Designing a nanobody against a Bacteroidota acyl-CoA thioesterase

The target is an acyl-CoA thioesterase from Bacteroidota, one of the enzymes that cleave acyl-CoA into a free acid and coenzyme A. The site in question combines beta strand with neighbouring helices and loops, including the C-terminal tail.

Target sequence: MIKPAREWDIPLGEFPLLSTDKLRYADTDRQGHINNALFSTFLETGRVELLQHLDLIKDSSPFSFVIASLQLDFMQQLYWPGQVHIATGISKLGRSSIHLHQALFQDQQCVARANTVIVQIENIGSKAVPFSEDRRQLLMSYQFSEI

Starting nanobody (VHH): QVQLVESGGGLVQAGGSLRLSCAVSGRTLKNGYMGWFRQAPGKEREFVATIRWSDGSTLYADSVKGRFTISRDTAKNMVFLQMNSLKIEDTALYYCAVTQSGFLTTPFEAAFAAYWGQGTQVTVSS

Backbone model:
């Protein structure tokens, strides 16, 4: 059962994958905050880096991934100048889907949380395709650890 | 409860050696990085060394490269810092930290730490 994004509170260092992006002056709104529309772009960077690191998105693959849902909760403002830390982890691994907890941090402050679902599909026909055992094992290494 | 316990600090003359240890309890590490940071009086906390748990790859701050060696014991969930050719400027409170991230595209930043130890003092005298 996946908790709504606002209800989980995972520290930055507990996420299986951490990415960093530099904030741009051009991305600020009139009030000096980073435009909220860009939060989904930062989250996408985290998902792409996960898939690239695992060699799951390359031109020769007969499979690709599509986003099925994104539940994004805005927690705090993100300020230029500086950077954003993009945190990504697998909360649940389905038959052909990856359920993710993602979050954006500035310093130690969580500025956004998201529940994201992506689905493996075959390029021809665009139908959902179960993960092979090899792919499942790779993805399992990016699930959250429990104590 | 996850705990990090550092040991091995102490007083040593310049040119000497110390070996620091850090034990993690309450969690089995599978992926992630363990690292050492230090803070001298009046200065900001700085990165010293990190080791990736899965493959043992290491990264060192320029100020300690060639003098310090980080290593790990995966069976005991421990990390070590062998400090050789110690200098007065190495005097600091040394902290162990751990992150659960299995992949970092940048050095282990303090902000990535899930847990910190209490620190162990290293004092280098002339």
């Amino acid at each position: 059962m996946i908790k709504p994004a606002r209800e989980w509170d995972i520290p930055l260092g507990e996420f299986p994958l951490l990415s960093t992006d530099k904030l741009r002056y051009a991305d600020t709104d009139r009030q000096g905050h980073i435009n909220n529309a860009l939060f989904s772009t930062f989250l996408e960077t985290g998902r792409v880096e996960l898939l690239q690191h695992l060699d799951l998105i390359k031109d020769s693959s007969p499979f690709s991934f599509v986003i099925a849902s994104l539940q994004l909760d805005f927690m705090q403002q993100l300020y230029w100048p500086g950077q954003v830390h993009i945190a990504t982890g697998i909360s649940k691994l389905g038959r052909s889907s990856i359920h993710l907890h993602q979050a954006l941090f500035q310093d130690q402050q969580c500025v956004a949380r998201a529940n994201t679902v992506i689905v493996q599909i075959e390029n021809i026909g665009s139908k959902a395709v179960p993960f092979s055992e090899d792919r499942r094992q790779l993805l399992m290494s990016y699930q959250f650890s429990e104590i | 409860q996850v705990q990090l316990v550092e040991s091995g600090g102490g007083l040593v003359q310049a040119g000497g050696s110390l070996r620091l240890s850090c034990a993690v309890s309450g969690r089995t590490l599978k992926n992630g990085y363990m690292g050492w940071f230090r803070q001298a009086p009046g200065k900001e906390r700085e990165f010293v060394a990190t080791i990736r748990w899965s493959d043992g790859s290491t990264l060192y701050a320029d100020s300690v490269k060639g003098r310090f060696t980080i290593s790990r014991d995966t069976a005991k969930n421990m990390v070590f810092l062998q400090m050789n050719s110690l200098k007065i400027e190495d005097t600091a409170l040394y902290y162990c930290a751990v992150t659960q991230s299995g992949f970092l595209t940048t050095p282990f930043e303090a902000a990535f730490a899930a847990y910190w130890g209490q620190g162990t003092q290293v004092t280098v005298s002339s």

All structures and binding changes here are computed predictions, not laboratory measurements. Residues are numbered sequentially along each chain, without an antibody scheme. Each trial modifies the incumbent, the best design so far.

Trial 1 makes four replacements in the binder's CDR3: Ser101 to Ile, Gly102 to Asn, Phe112 to Asn and Ala113 to Arg. The starting nanobody has no reliable placement on the target, so the old residues have no assignable contacts. Predicted binding is reduced. The variant's placement is also uncertain, and no single replacement can be blamed.

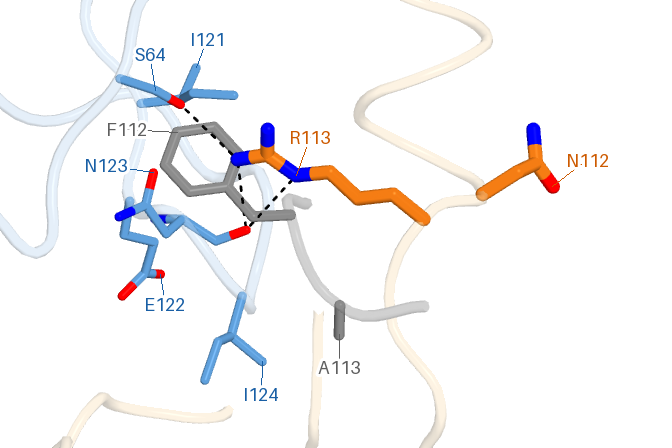
Ala113 to Arg and Phe112 to Asn near target Ser64 and Ile121 through Ile124, with the old binder overlaid on the new pose, old side chains gray, new ones orange and target residues blue. Here and below, any dashes link polar atoms that lie close in one sampled model; the text follows the consensus of the predictions, so the two can differ.

Trial 2 changes only binder Phe112 to Ile, again with no known contacts to lose. The variant ranks worse. It finds no settled pose, leaving no structural explanation for the cost of this smaller, branched side chain.

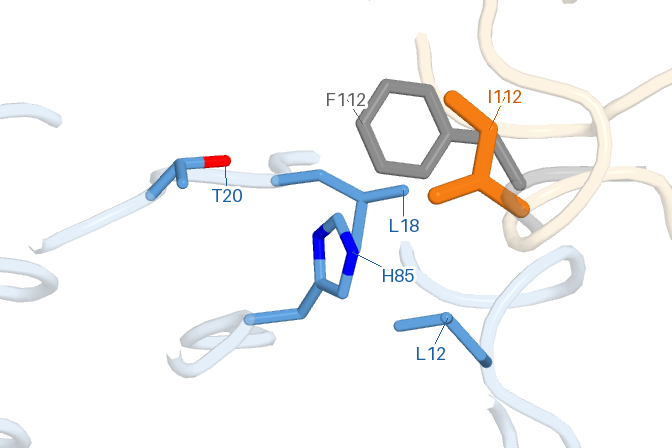
Phe112 to Ile, with target Leu12, Leu18, Thr20 and His85.

Trial 3 takes the same residue, Phe112, to Leu. Predicted affinity falls, and the placement stays unresolved. Since both aliphatic substitutes lose, the ring's size or flatness may matter beyond its hydrophobicity.

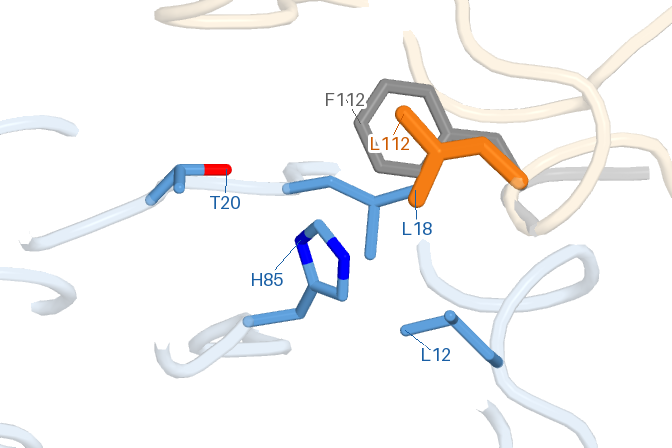
Phe112 to Leu, with target Leu12, Leu18, Thr20 and His85.

Trial 4, still on the unplaced starting binder, combines Gln100 to Ser, Glu109 to Thr, Phe112 to Met and Tyr115 to Gln. This design is predicted to bind more weakly. There is no dependable interface to inspect, and the four effects cannot be separated.

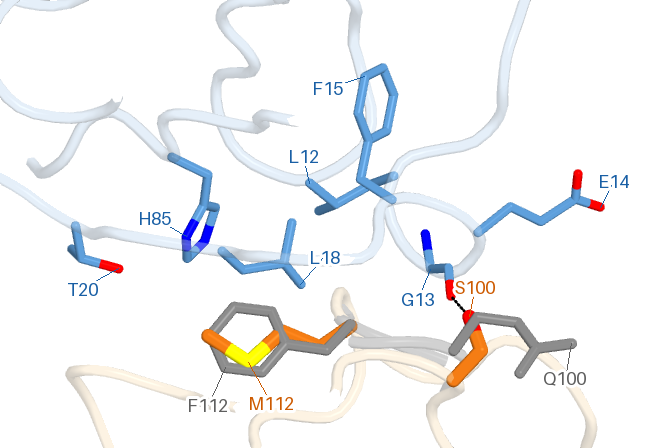
Gln100 to Ser and Phe112 to Met, with target Leu12 through Phe15, Leu18 and His85.

Trial 5 changes binder Gly102 to Val, adding a side chain at a CDR3 position with no assigned partner. Predicted binding is improved, and this becomes the incumbent. A defined pose now appears, in which Val102 rests against target Pro16 and Tyr142 and forms a main-chain hydrogen bond with Pro16. Valine probably helps both by covering those rings and by favoring an extended backbone where glycine is flexible.

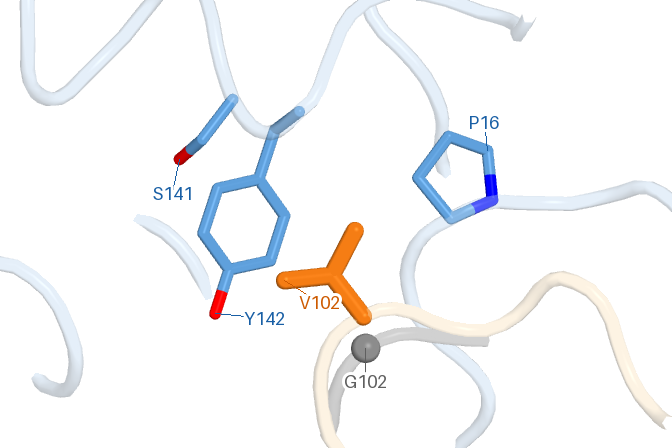
Gly102 to Val, with target Pro16, Ser141 and Tyr142.

Trial 6 changes binder Thr99 to Ile. The threonine hydrogen-bonds to the backbone of target Gly13. The replacement is predicted to destabilize the complex, and the pose becomes uncertain. Isoleucine keeps the branching but adds bulk and lacks the hydroxyl, suggesting that this small polar contact helps seat CDR3.

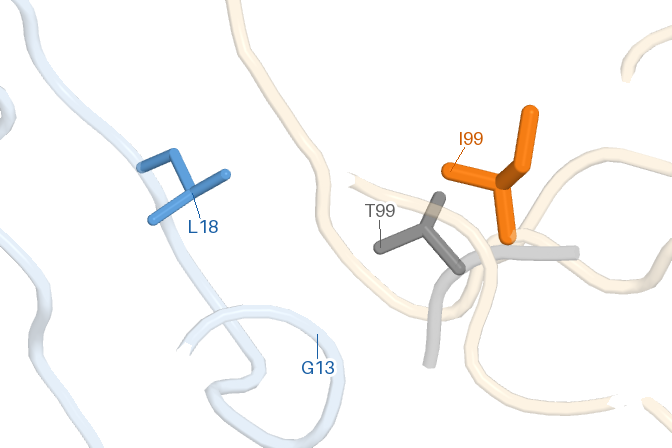
Thr99 to Ile, with target Gly13 and Leu18.

Trial 7 combines Asn31 to Asp in CDR1 with Phe103 to Met, Thr106 to Val and Glu109 to Tyr in CDR3. Asn31 has no steady partner, Phe103 lies against target His53, Thr106 grazes target Thr20, and Glu109 hydrogen-bonds to target Thr20 and His85. Predicted affinity falls sharply. No reliable pose remains, and any of the four could be responsible.

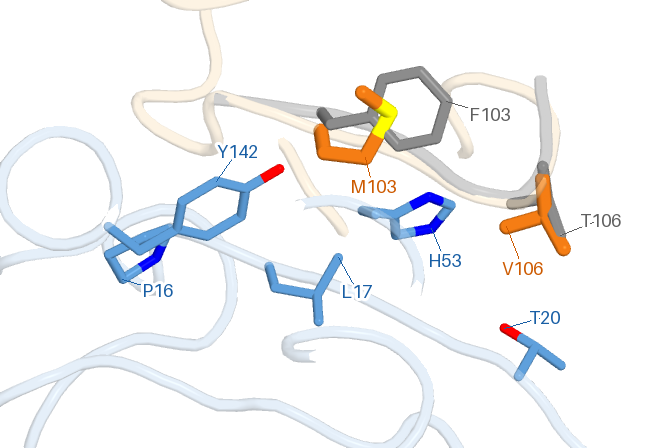
Phe103 to Met and Thr106 to Val, with target Pro16, Leu17, Thr20, His53 and Tyr142.

Trial 8 changes binder Thr106 to Tyr, at that glancing contact with target Thr20. The variant ranks far worse and can no longer be placed with confidence. A light contact need not mean spare room, and the ring may be too large here.

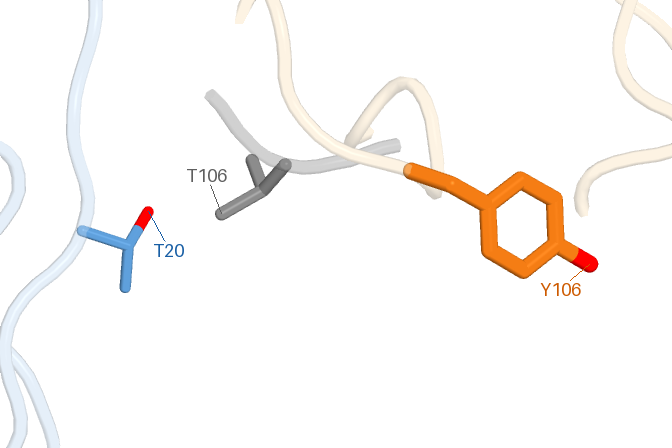
Thr106 to Tyr beside target Thr20, with the variant overlaid on the earlier design's pose.

Trial 9 changes the same neighbour of target Thr20, binder Thr106, to Glu. Predicted binding is greatly reduced, and the pose is again undefined. With both an aromatic and an acid losing, the loop probably depends on threonine's compact shape, though its slight contact does not explain so large an effect.

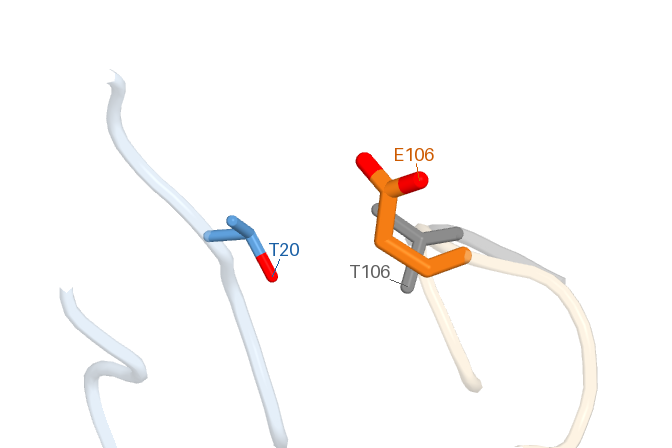
Thr106 to Glu beside target Thr20.

Trial 10 changes binder Gln100 to Lys. The glutamine lies along target Glu14 and shares a main-chain hydrogen bond with target Gly13. Predicted binding is essentially unchanged, so the incumbent stays. Lysine forms a salt bridge with Glu14 and touches target Ile147, while binder Thr106 settles against target Thr20. However, binder residues 99, 100 and 114 lose their contacts with Gly13, and Val102 loses its packing against target Pro16. The gains and losses appear to cancel.

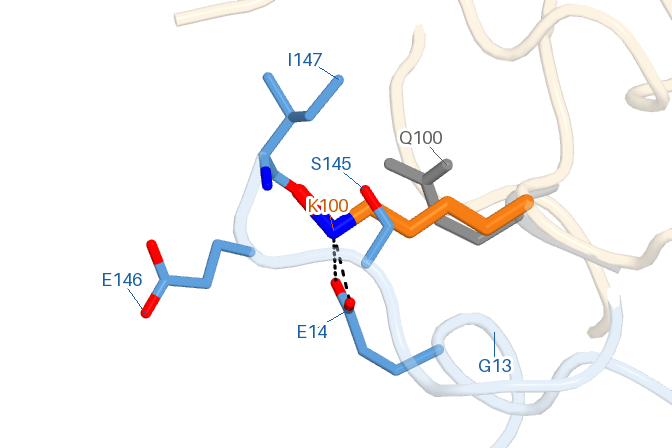
Gln100 to Lys, with target Gly13, Glu14 and Ser145 through Ile147.

Trial 11 changes binder Glu109 to Gln, removing the charge from a side chain that hydrogen-bonds to target Thr20 and His85. Predicted affinity rises, and Gln109 joins Val102 in the incumbent. The glutamine has no steady partner, so its own contacts do not explain the gain. Elsewhere, binder Arg27 forms a salt bridge with target Glu14, and binder Asn31 and Ser101 hydrogen-bond to the target backbone at Ser141 and Gly13, respectively. Binder residues 102 to 104 each give up some packing. Neutralizing the side chain may let the loops sit differently.

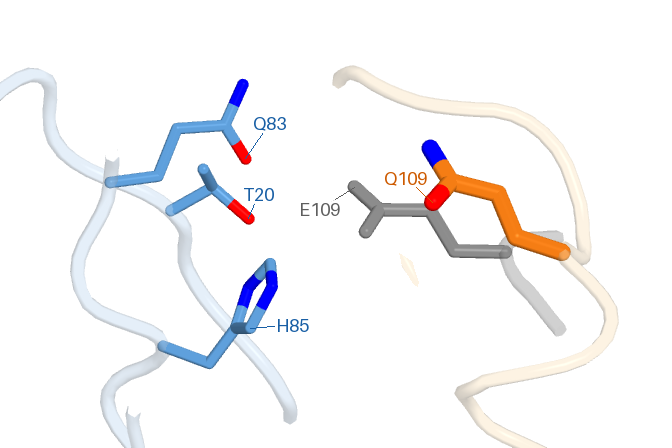
Glu109 to Gln, with target Thr20, Gln83 and His85.

Trial 12 changes binder Ala111 to Pro, where the alanine's backbone hydrogen-bonds to target Gln108. The variant ranks about the same and is not carried forward. Proline keeps that bond and adds packing against Gln108, but binder Ser101 loses its bond to target Gly13, plausibly an even trade.

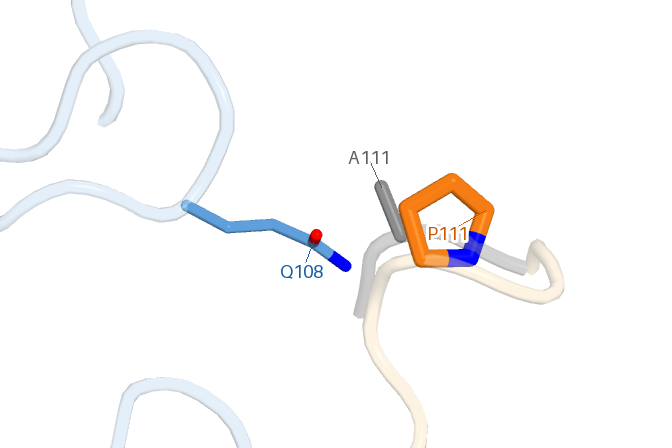
Ala111 to Pro beside target Gln108.

Trial 13 combines Lys30 to Gln and Asn31 to Arg in CDR1 with Leu104 to Met and Tyr115 to Lys in CDR3. Lys30 and Asn31 hydrogen-bond to the target backbone at Gln143 and Ser141, respectively. Leu104 contacts target Leu17, Glu49 and His53, while Tyr115 lies against and hydrogen-bonds to target Glu14. The variant is predicted to bind more tightly, and all four replacements enter the incumbent.

The pose shifts. Arg31 now reaches the backbone of both Ser141 and Gln143, Met104 lies on target Leu18, and Gln30 and Lys115 have no steady partners. Binder Phe103 gains a main-chain bond with target Pro16 and packing against Leu17, and binder Val102 again covers Pro16. The Arg27 salt bridge goes, as do the bonds from binder Ser101 to target Gly13 and from binder Val102 to target Leu18. A better alignment of CDR3 along the target strand may explain the gain, but no replacement can be credited alone.

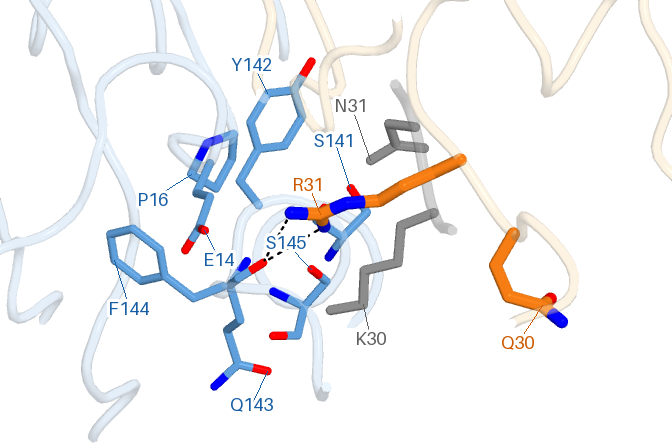
Asn31 to Arg and Lys30 to Gln, with target Glu14, Pro16 and Ser141 through Ser145.

Trial 14 changes binder Arg31 to Trp, Thr99 to Val, Phe103 to Thr and Gln109 to Tyr. Arg31 bonds to the target backbone at Ser141 and Gln143, Thr99 does so at Gly13, and Gln109 now bonds to target Gln83. Phe103 pairs with the main chain of target Pro16 and Leu18 and sits against Leu17, His53 and Tyr142. The set is predicted to destabilize the complex severely, and no clear pose survives. Altering three hydrogen-bonding side chains and removing a well-packed ring is a likely cause, though their shares are unknown.

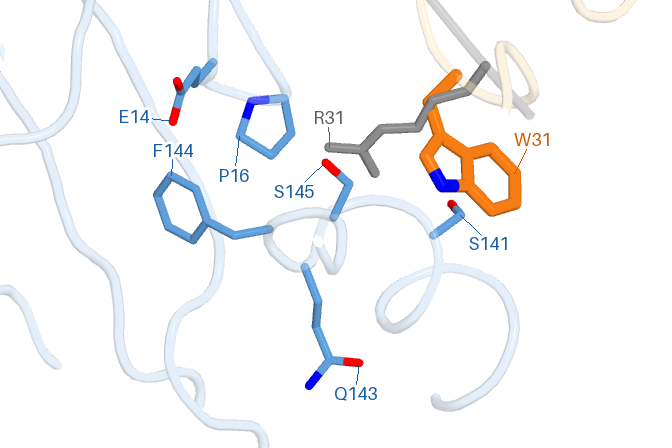
Arg31 to Trp near target Glu14, Pro16, Ser141 and Gln143, with the variant overlaid on the earlier design's pose.

Trial 15 changes binder Gln109 to Leu, replacing the amide that bonds to target Gln83. Predicted affinity falls steeply. Leucine only brushes target His85, and its side chain cannot hydrogen-bond. Since glutamine also outranks glutamate, this position seems to prefer a side chain that is polar but uncharged.

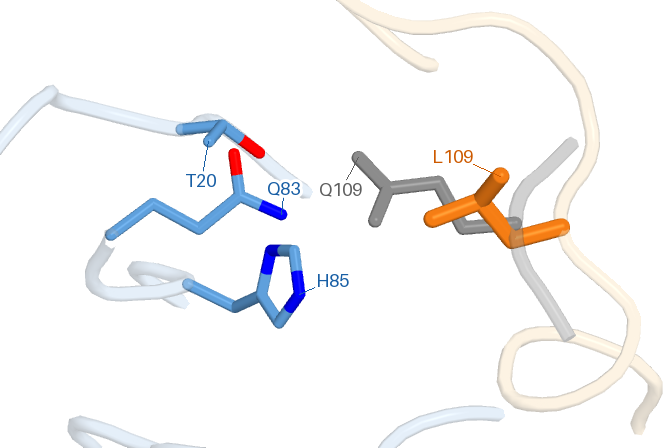
Gln109 to Leu, with target Thr20, Gln83 and His85.

The best design is therefore the one from trial 13, carrying Lys30 to Gln, Asn31 to Arg, Gly102 to Val, Leu104 to Met, Glu109 to Gln and Tyr115 to Lys. It ranks far better than the start, and its interface is predicted with confidence.

Final sequence: QVQLVESGGGLVQAGGSLRLSCAVSGRTLQRGYMGWFRQAPGKEREFVATIRWSDGSTLYADSVKGRFTISRDTAKNMVFLQMNSLKIEDTALYYCAVTQSVFMTTPFQAAFAAKWGQGTQVTVSS

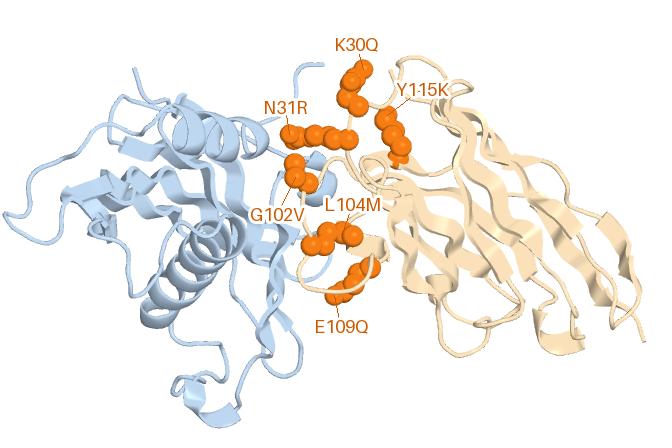
The whole final complex, with the target pale blue, the binder pale orange and side chains that differ from the start as orange spheres.

The predictions favor a CDR3 whose backbone pairs with target Gly13, Pro16 and Leu18 through binder positions 100, 102, 103 and 105. Hydrophobic side chains flank that pairing: Val102 on target Pro16 and Tyr142, Phe103 on target Leu17, His53 and Tyr142, Met104 on target Leu18, and Phe112 on target Leu12, Leu18 and His85. Around them, the favored binder has small polar threonines at 99 and 106, a neutral amide at 109, and Arg31 reaching the target's C-terminal backbone. Val102 and Gln109 are each supported by a single replacement, whereas Arg31 and Met104 are supported only as part of a group.

The predictions argue against Ile at 99, Tyr or Glu at 106, Leu at 109 and, at least in the starting design, Ile or Leu at 112. Extra contacts from Lys100 or Pro111 come with losses elsewhere and bring no predicted gain in binding.